# Editing a minibinder against an integron-associated protein

The starting design is a helical minibinder of 68 residues. It sits with its second and third helices against the target, an integron-associated effector binding protein domain-containing protein from Bacillales.

Target sequence, possibly a single domain: MAELKKIEYAQFGSRKIVGMMKMTSFQKAGEECWGSAIKEGVFDKIQQEVGKWICKDIDDYFGLGHMSKFEGKDNFQYIIGKYVELDAPVPENMYAADIPAGTVAKIWIEADYLNDIIDSAYLICSEAIEKTGYKIDFGNFYWCDVYTYDRYCTPLEKGQKIILDYLLPVIKDE

Starting design: SWEEVEELVREILPDNPEKAEKVIRLLEIQARNPESEEELEPIVAFIGLKFGISYENVMRIVEVILSL

Co-folded model of the target and the binder:
């Protein structure tokens, strides 16, 4: 069963997501998108070509997933990569998209299994945001999943409970 | 009434009442006081993408909420 472990808010400056982009669905995103990114060396290429610009305030181990552009009725834009500063060059054959400055919710969700987190995460995030006096900024909406070394990768290898970190834009509820 | 929204969601997801209740709760949080279809449709569409609801049924939900 998935459980909220932490919610906090941070101010992000304008930045970019750079990485491998696919138009995908929730049913296809995991294996097809992440598997391709790992096989093609996306994270190593980002580190080698634009490592100086990688945002230090994101605690991803090798990368993150950034979902946006939900106007597609059956799909969305999913970019597997890293957040970088706006002035970063874009690696060859990679995609970049601007992320506006604003307040971001940073949310930790714990469970025994990743699918239990994924299945409950949107409701858990939504309730936590509402309870603390914020609302999701659907005007600038994106959904970011962050896989950390200490909270996700290491516990997974040891058969322990895992935490997945989420980032999403918010505004104060007035 | 909001009960109409709840009944529609349960009709759309008859084989998974736990999922239906999650959708209902999300609509209560995020879609309570929409000012327009332009504001509401993206909210309900994302729920539909997440929970596997067809776009046709997303728009049924949108129409009921806008009629309240």
């Amino acid at each position: 069963m998935a459980e909220l472990k932490k919610i906090e808010y941070a101010q992000f400056g304008s930045r970019k997501i750079v990485g491998m982009m696919k138009m995908t669905s929730f049913q296809k995103a995991g294996e097809e998108c992440w598997g391709s990114a790992i096989k093609e060396g996306v994270f190593d290429k980002i580190q080698q070509e634009v490592g100086k610009w990688i945002c230090k305030d994101i605690d991803d181990y090798f990368g993150l997933g950034h979902m946006s552009k939900f106007e597609g009725k059956d799909n969305f834009q999913y970019i597997i990569g890293k957040y970088v500063e706006l002035d970063a060059p874009v690696p060859e054959n990679m995609y970049a998209a601007d992320i506006p400055a604003g307040t971001v919710a940073k949310i930790w969700i714990e469970a025994d299994y990743l699918n239990d987190i994924i299945d409950s995460a949107y409701l858990i995030c939504s309730e936590a945001i509402e309870k603390t006096g914020y609302k999701i900024d659907f005007g600038n909406f994106y959904w970011c999943d962050v896989y950390t070394y200490d909270r996700y990768c290491t516990p997974l290898e040891k058969g322990q409970k895992i935490i997945l970190d989420y980032l999403l834009p918010v505004i104060k509820d007035e | 009434s909001w009960e109409e929204v709840e009944e529609l969601v349960r009709e759309i997801l008859p084989d998974n009442p736990e999922k239906a209740e999650k959708v209902i709760r999300l609509l209560e949080i995020q879609a309570r006081n929409p000012e327009s279809e332009e504001e509401l449709e993206p909210i309900v569409a994302f729920i539909g993408l997440k929970f596997g609801i067809s776009y046709e049924n997303v728009m049924r939900i949108v129409e009921v909420i806008l009629s309240l």

On binder helix 2, Lys22, Arg25, Leu26, Ile29 and Gln30 face the target helix carrying Tyr122, Leu123, Ser126, Glu127 and Glu130. On helix 3, Ile43, Phe46, Leu49 and Lys50 meet an aromatic surface that includes target Phe26, Phe70 and Phe138.

All structures and outcomes here are model-based predictions, untested by experiment. Each trial edits the best design so far, called the incumbent.

## Leu49 to Asn

Does Leu49 to Asn make a better binder? No, it is predicted to make a worse one.

Binder Leu49 rests against target Phe26, Phe70, Asp74 and Asn75. Asn adds hydrogen bonds to the target loop's backbone but gives up Phe26, while binder Tyr55 loses target Lys73. The polar bonds probably fail to repay the lost hydrophobic packing.

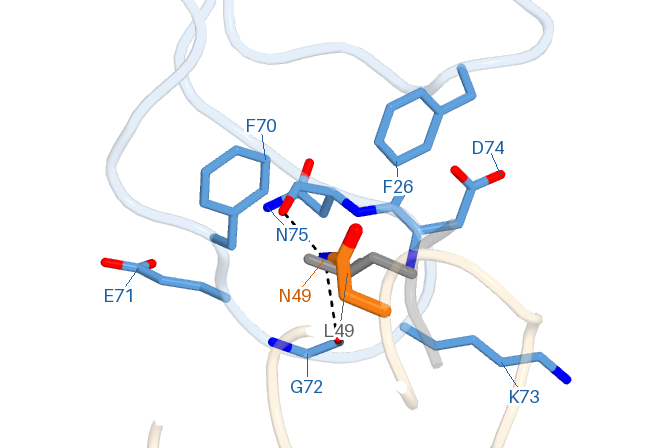
Leu49 to Asn, with the old side chain gray, the new one orange, and target residues including Phe26, Phe70 and Asp74 blue. Throughout, dashed lines are the polar contacts of just the one model drawn; the text follows the consensus of the predictions, so the two can differ.

## Ile29 to Lys

Is the Ile29 to Lys variant a weaker or stronger partner? Far weaker, according to the prediction.

Binder Ile29 lies against target Ser126, Glu127 and Glu130. Lysine might seem suited to those glutamates, yet the variant cannot be placed reliably on the target. A compact, branched side chain may matter more here than complementary charge.

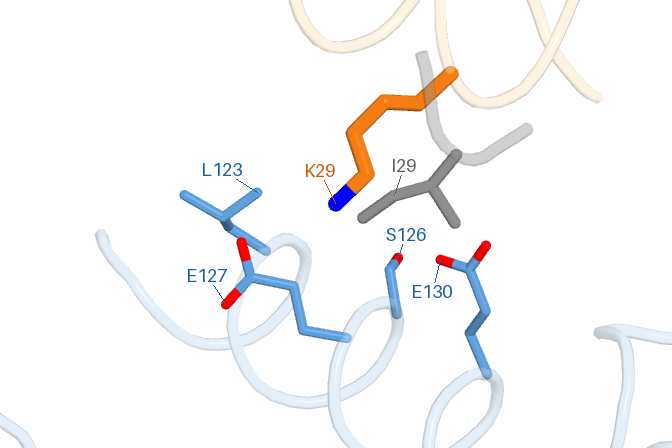
Ile29 to Lys beside target Ser126, Glu127 and Glu130.

## Ala45 to Ser

How does the Ala45 to Ser variant bind compared with the incumbent? It is predicted to bind more tightly, and becomes the incumbent.

On helix 3, Ala45 has no steady target contact, and serine only grazes target Phe70. The gains lie elsewhere: binder Arg32 forms a salt bridge with target Glu130, and binder Phe46 and Ile47 reach target Trp143 and Tyr122, respectively. This suggests a small shift in how the binder sits.

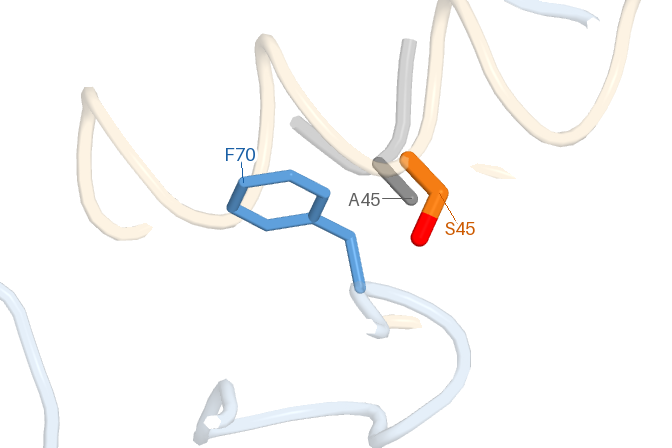
Ala45 to Ser beside target Phe70.

## Arg60 to Lys

Does Arg60 to Lys improve the binder? No, predicted binding is about the same, so Arg60 stays.

Neither side chain engages the target from this position on helix 4, and the positive charge is preserved.

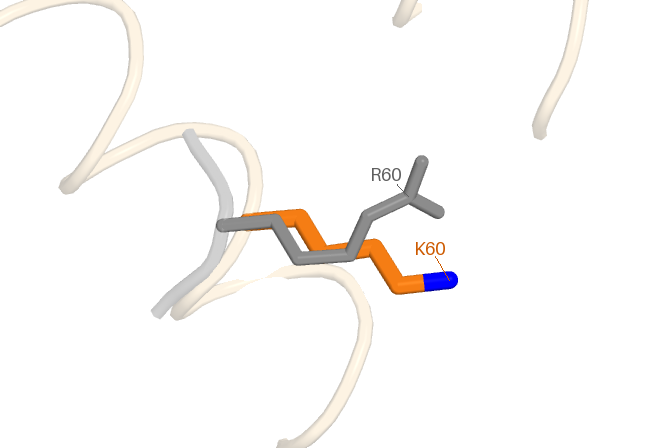
Arg60 to Lys, with no target residue near enough to draw.

## Lys22 to Ile, Gln30 to Tyr and Leu49 to Tyr

Do Lys22 to Ile, Gln30 to Tyr and Leu49 to Tyr give a weaker or stronger partner? A far weaker one, as modelled.

Binder Ile22 settles against target Leu123, which lysine only brushed. Tyr30 keeps the hydrogen bond to target Ser126 and adds Ile136, while Tyr49 trades target Asn75 for Lys73 and the Gly72 backbone. However, binder Phe46 loses target Phe26, and binder Ile47 loses target Tyr122. The larger rings may disturb neighboring packing, but no single edit can be blamed.

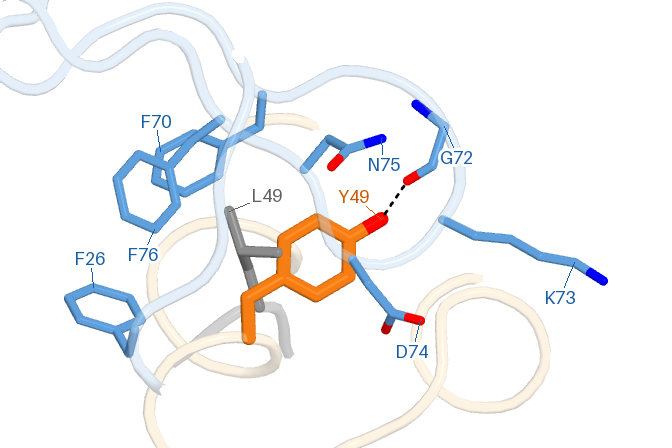
Leu49 to Tyr near target Phe70, Gly72, Lys73 and Asp74.

## Ile29 to Arg

How does the Ile29 to Arg variant compare with the incumbent? Its predicted binding is much weaker.

Where isoleucine fitted against target Ser126, Glu127 and Glu130, arginine yields no dependable bound arrangement. Like lysine, it is long and charged, which this spot appears to tolerate poorly.

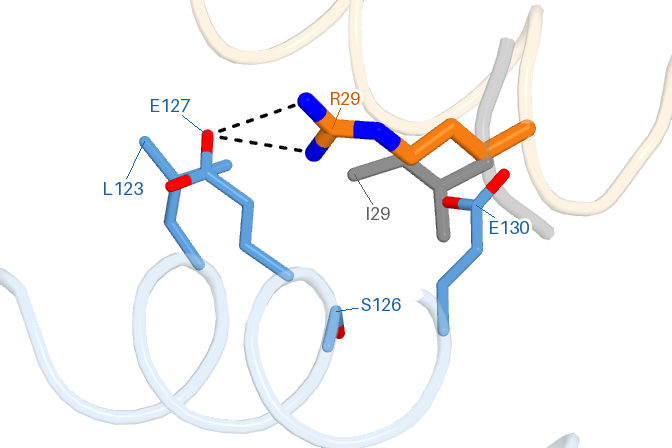
Ile29 to Arg beside target Ser126, Glu127 and Glu130.

## Ile29 to Lys, with Ser45 present

Does Ile29 to Lys help now that the binder carries Ser45? No, the prediction is again far worse.

Once more the complex is too uncertain to read new contacts from. Ser45 apparently cannot compensate for removing isoleucine from the target helix.

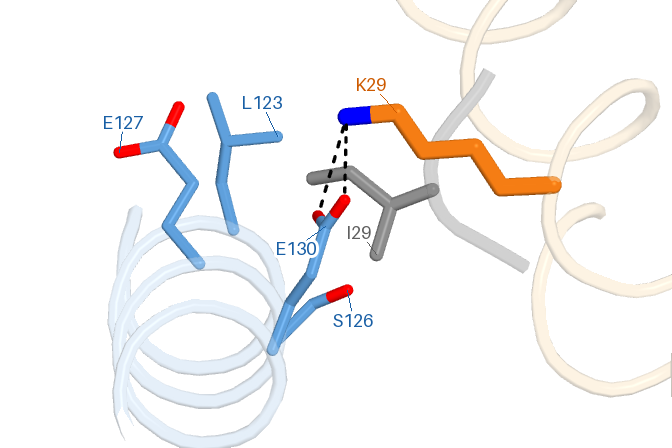
Ile29 to Lys near target Leu123, Ser126, Glu127 and Glu130.

## Phe51 to Gly

Is the Phe51 to Gly variant a weaker or stronger partner? It is computed to be far weaker.

Binder Phe51 only skims target Tyr122, and glycine makes no steady contact. The binder's Arg32 salt bridge and Ile47 packing disappear, although its Gln30 and Phe46 gain contacts. These changes hardly explain so large a drop. Glycine may destabilize helix 3 or leave a cavity within the binder.

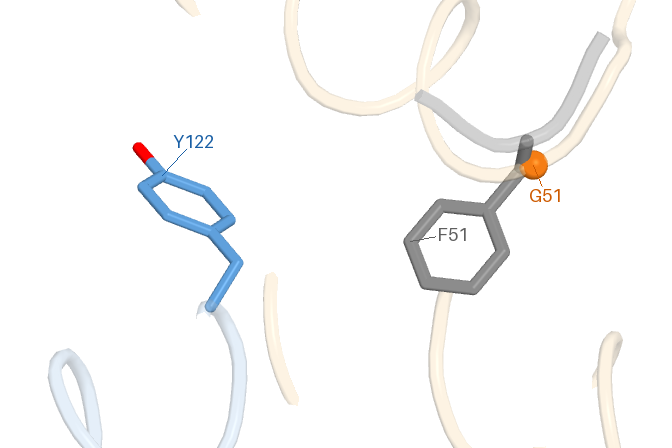
Phe51 to Gly beside target Tyr122.

## Leu26 to Arg, Ile29 to Arg and Leu49 to Met

How does the binder fare with Leu26 to Arg, Ile29 to Arg and Leu49 to Met? It is expected to bind much more weakly than the incumbent.

The original Leu26 and Ile29 cover the target helix, and Leu49 meets the target's Phe70 loop. The variant has no trustworthy placement. Arg29 was already very damaging alone and could suffice, so the effects of the other edits remain unknown.

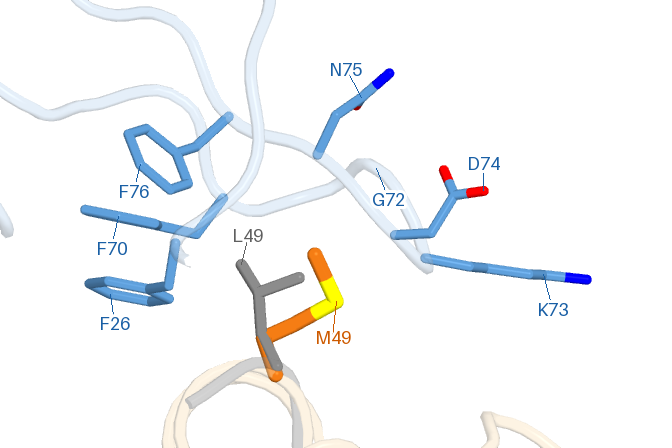
Leu49 to Met, with the variant laid onto the earlier design's pose, near target Phe70, Asp74 and Asn75.

## Gln30 to Asn

Does Gln30 to Asn make a better binder? No, the prediction is essentially unchanged, and Gln30 stays.

The shorter amide still hydrogen bonds to target Ser126 and leans on target Phe138, which probably explains the tolerance despite some reshuffled packing along binder helix 3.

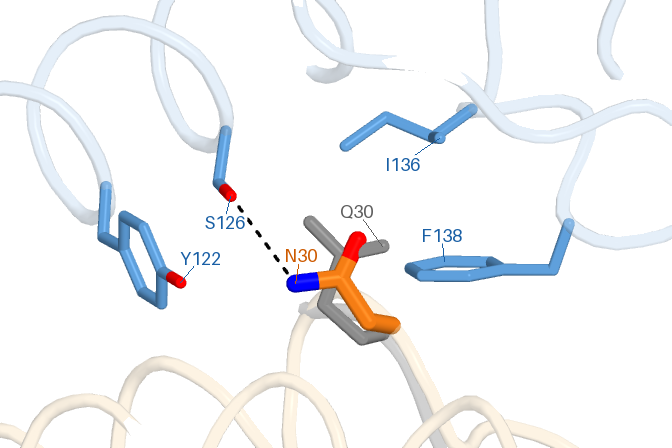
Gln30 to Asn beside target Tyr122, Ser126 and Phe138.

## Pro14 to Lys

Is the Pro14 to Lys variant a weaker or stronger partner? Apparently neither, as modelled, so Pro14 remains.

This binder loop position makes no lasting contact with the target as either proline or lysine.

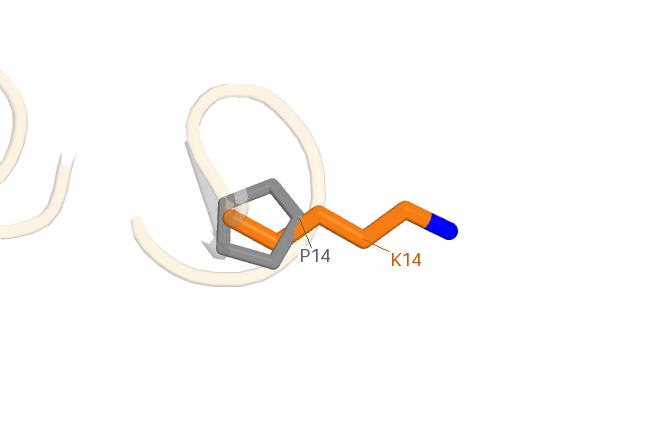
Pro14 to Lys, with no target residue near enough to draw.

## Leu26 to Tyr

How does the Leu26 to Tyr variant bind relative to the incumbent? It is predicted to bind more weakly.

Binder Leu26 spans target Tyr122 and Leu123, whereas tyrosine keeps only Tyr122. Binder Arg25 also loses its salt bridge to target Glu130. The larger, flat ring seems to fit less well between the helices.

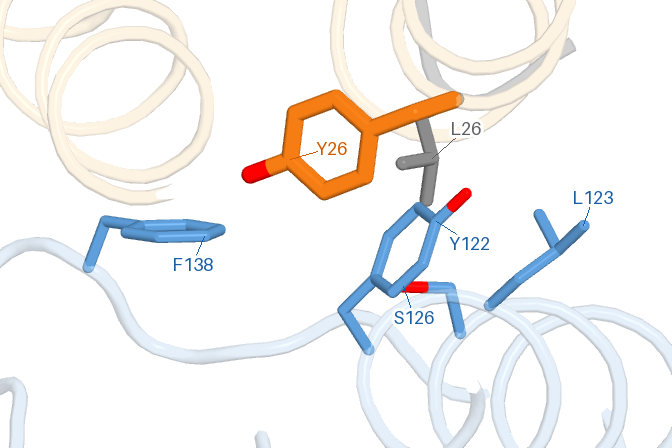
Leu26 to Tyr beside target Tyr122 and Leu123.

## Phe46 to Tyr

Does Phe46 to Tyr improve the binder? No, computed binding is worse.

Binder Phe46 nestles among target Phe26, Phe70, Tyr122, Phe138, Phe141 and Trp143. Tyrosine keeps them all and adds target Met67, so contacts alone do not explain the result. Burying a hydroxyl in this largely nonpolar pocket is a plausible cost.

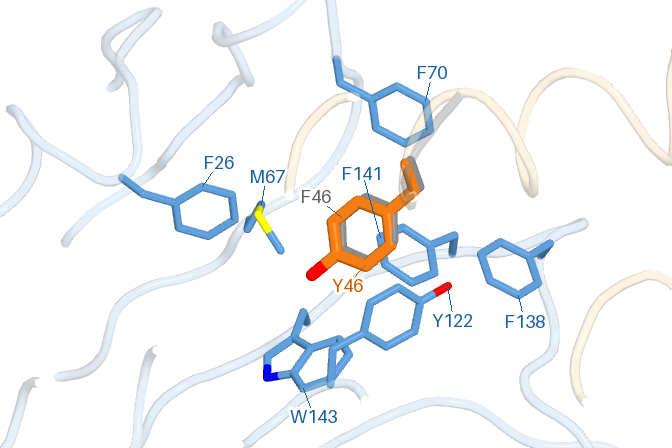
Phe46 to Tyr among target residues including Phe26, Met67, Phe141 and Trp143.

## Arg25 to Lys, Pro42 to Gln and Ile47 to Leu

Do Arg25 to Lys, Pro42 to Gln and Ile47 to Leu give a weaker or stronger partner? Stronger, the prediction says, and all three join Ser45 in the incumbent.

Binder Lys25 keeps target Leu123 but lacks arginine's salt bridges to Glu127 and Glu130. On helix 3, where Pro42 had no steady contact, Gln42 touches target Phe70 and Phe138 and hydrogen bonds to the latter's backbone. Leu47 retains target Tyr122. Elsewhere, binder Glu35 gains a salt bridge to target Lys135, while binder Arg32 loses its own to Glu130. Gln42 is a tempting explanation, but its contribution is not isolated.

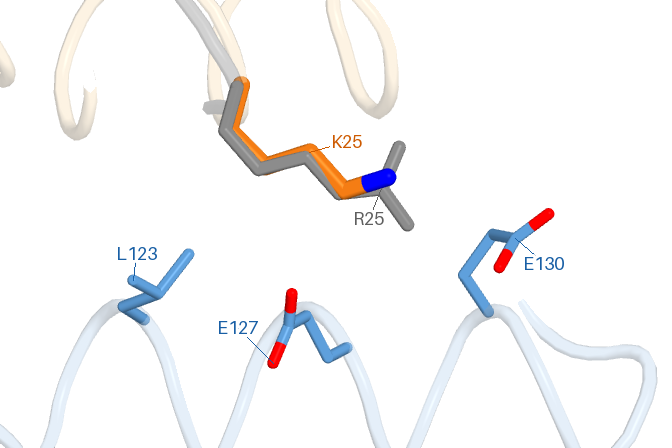
Arg25 to Lys beside target Leu123, Glu127 and Glu130.

## Glu39 to Asp

How does the Glu39 to Asp variant compare with the incumbent? It is predicted to bind more tightly, and the edit is carried forward.

Both acidic side chains rest on target Phe138 from helix 3. Binder Gln42 gains target Phe141, binder Tyr55 moves from target Gly72 to Lys73, and binder Phe46 loses target Met67. The shorter side chain may let the helix settle better, though the contacts offer no clear cause.

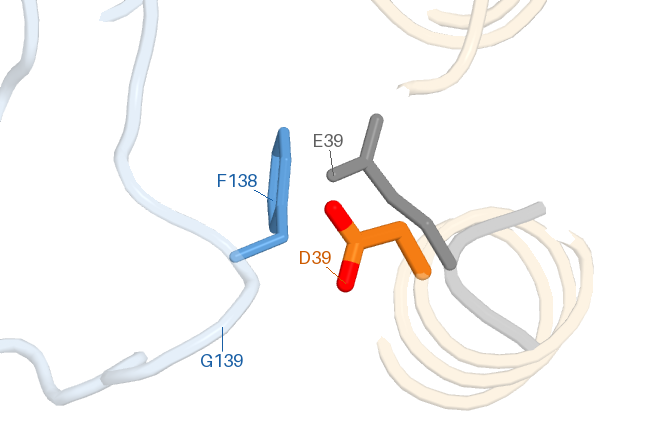
Glu39 to Asp beside target Phe138 and Gly139.

## Ile43 to Leu

Does Ile43 to Leu make a better binder? No, it is predicted to make a far worse one.

Both isomers touch target Phe138. With leucine, however, binder Gln42 loses its hydrogen bond to that residue's backbone, and binder Phe46 loses target Trp143. New contacts with target Phe76, Gly139 and Ile171 do not compensate. Different branching may shift helix 3 at the expense of the central pocket.

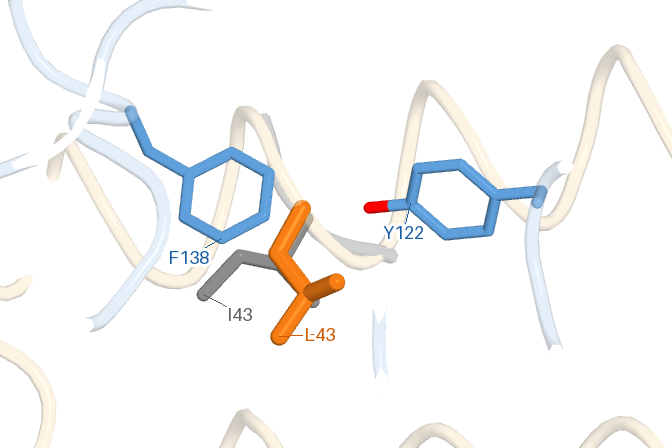
Ile43 to Leu beside target Tyr122 and Phe138.

## The final design and what the target wants

The best design combines Arg25 to Lys, Glu39 to Asp, Pro42 to Gln, Ala45 to Ser and Ile47 to Leu. It is predicted to bind far better than the start, with a confidently modelled interface.

Final design: SWEEVEELVREILPDNPEKAEKVIKLLEIQARNPESEEDLEQIVSFLGLKFGISYENVMRIVEVILSL

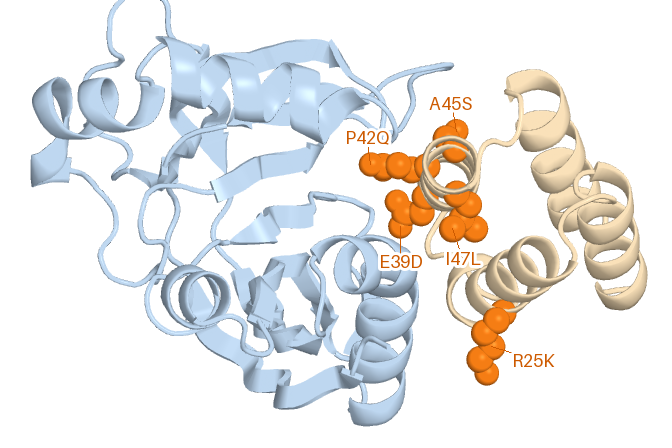
The whole final complex, with the target pale blue, the binder pale orange, and side chains that differ from the start as orange spheres.

The predictions favor closely fitted nonpolar side chains at the binder's center: Phe46 in the aromatic pocket, Ile43 on target Phe138, Leu26 and Ile29 along the target helix, and Leu49 by the target's Phe70 loop.

Around them they favor polar contacts. Either Gln or Asn at binder position 30 bonds to target Ser126, binder Lys50 bonds to the target Ile118 backbone, and binder Glu35 pairs with target Lys135. The binder's short Asp39 and small Ser45 each help individually, whereas Lys25, Gln42 and Leu47 are supported only as a set.

The predictions disfavor long positive side chains at binder position 29, tyrosine at 26 or 46, asparagine at 49, glycine at 51, and even leucine at 43. Preserving the fit of the nonpolar center appears to matter more than adding contacts.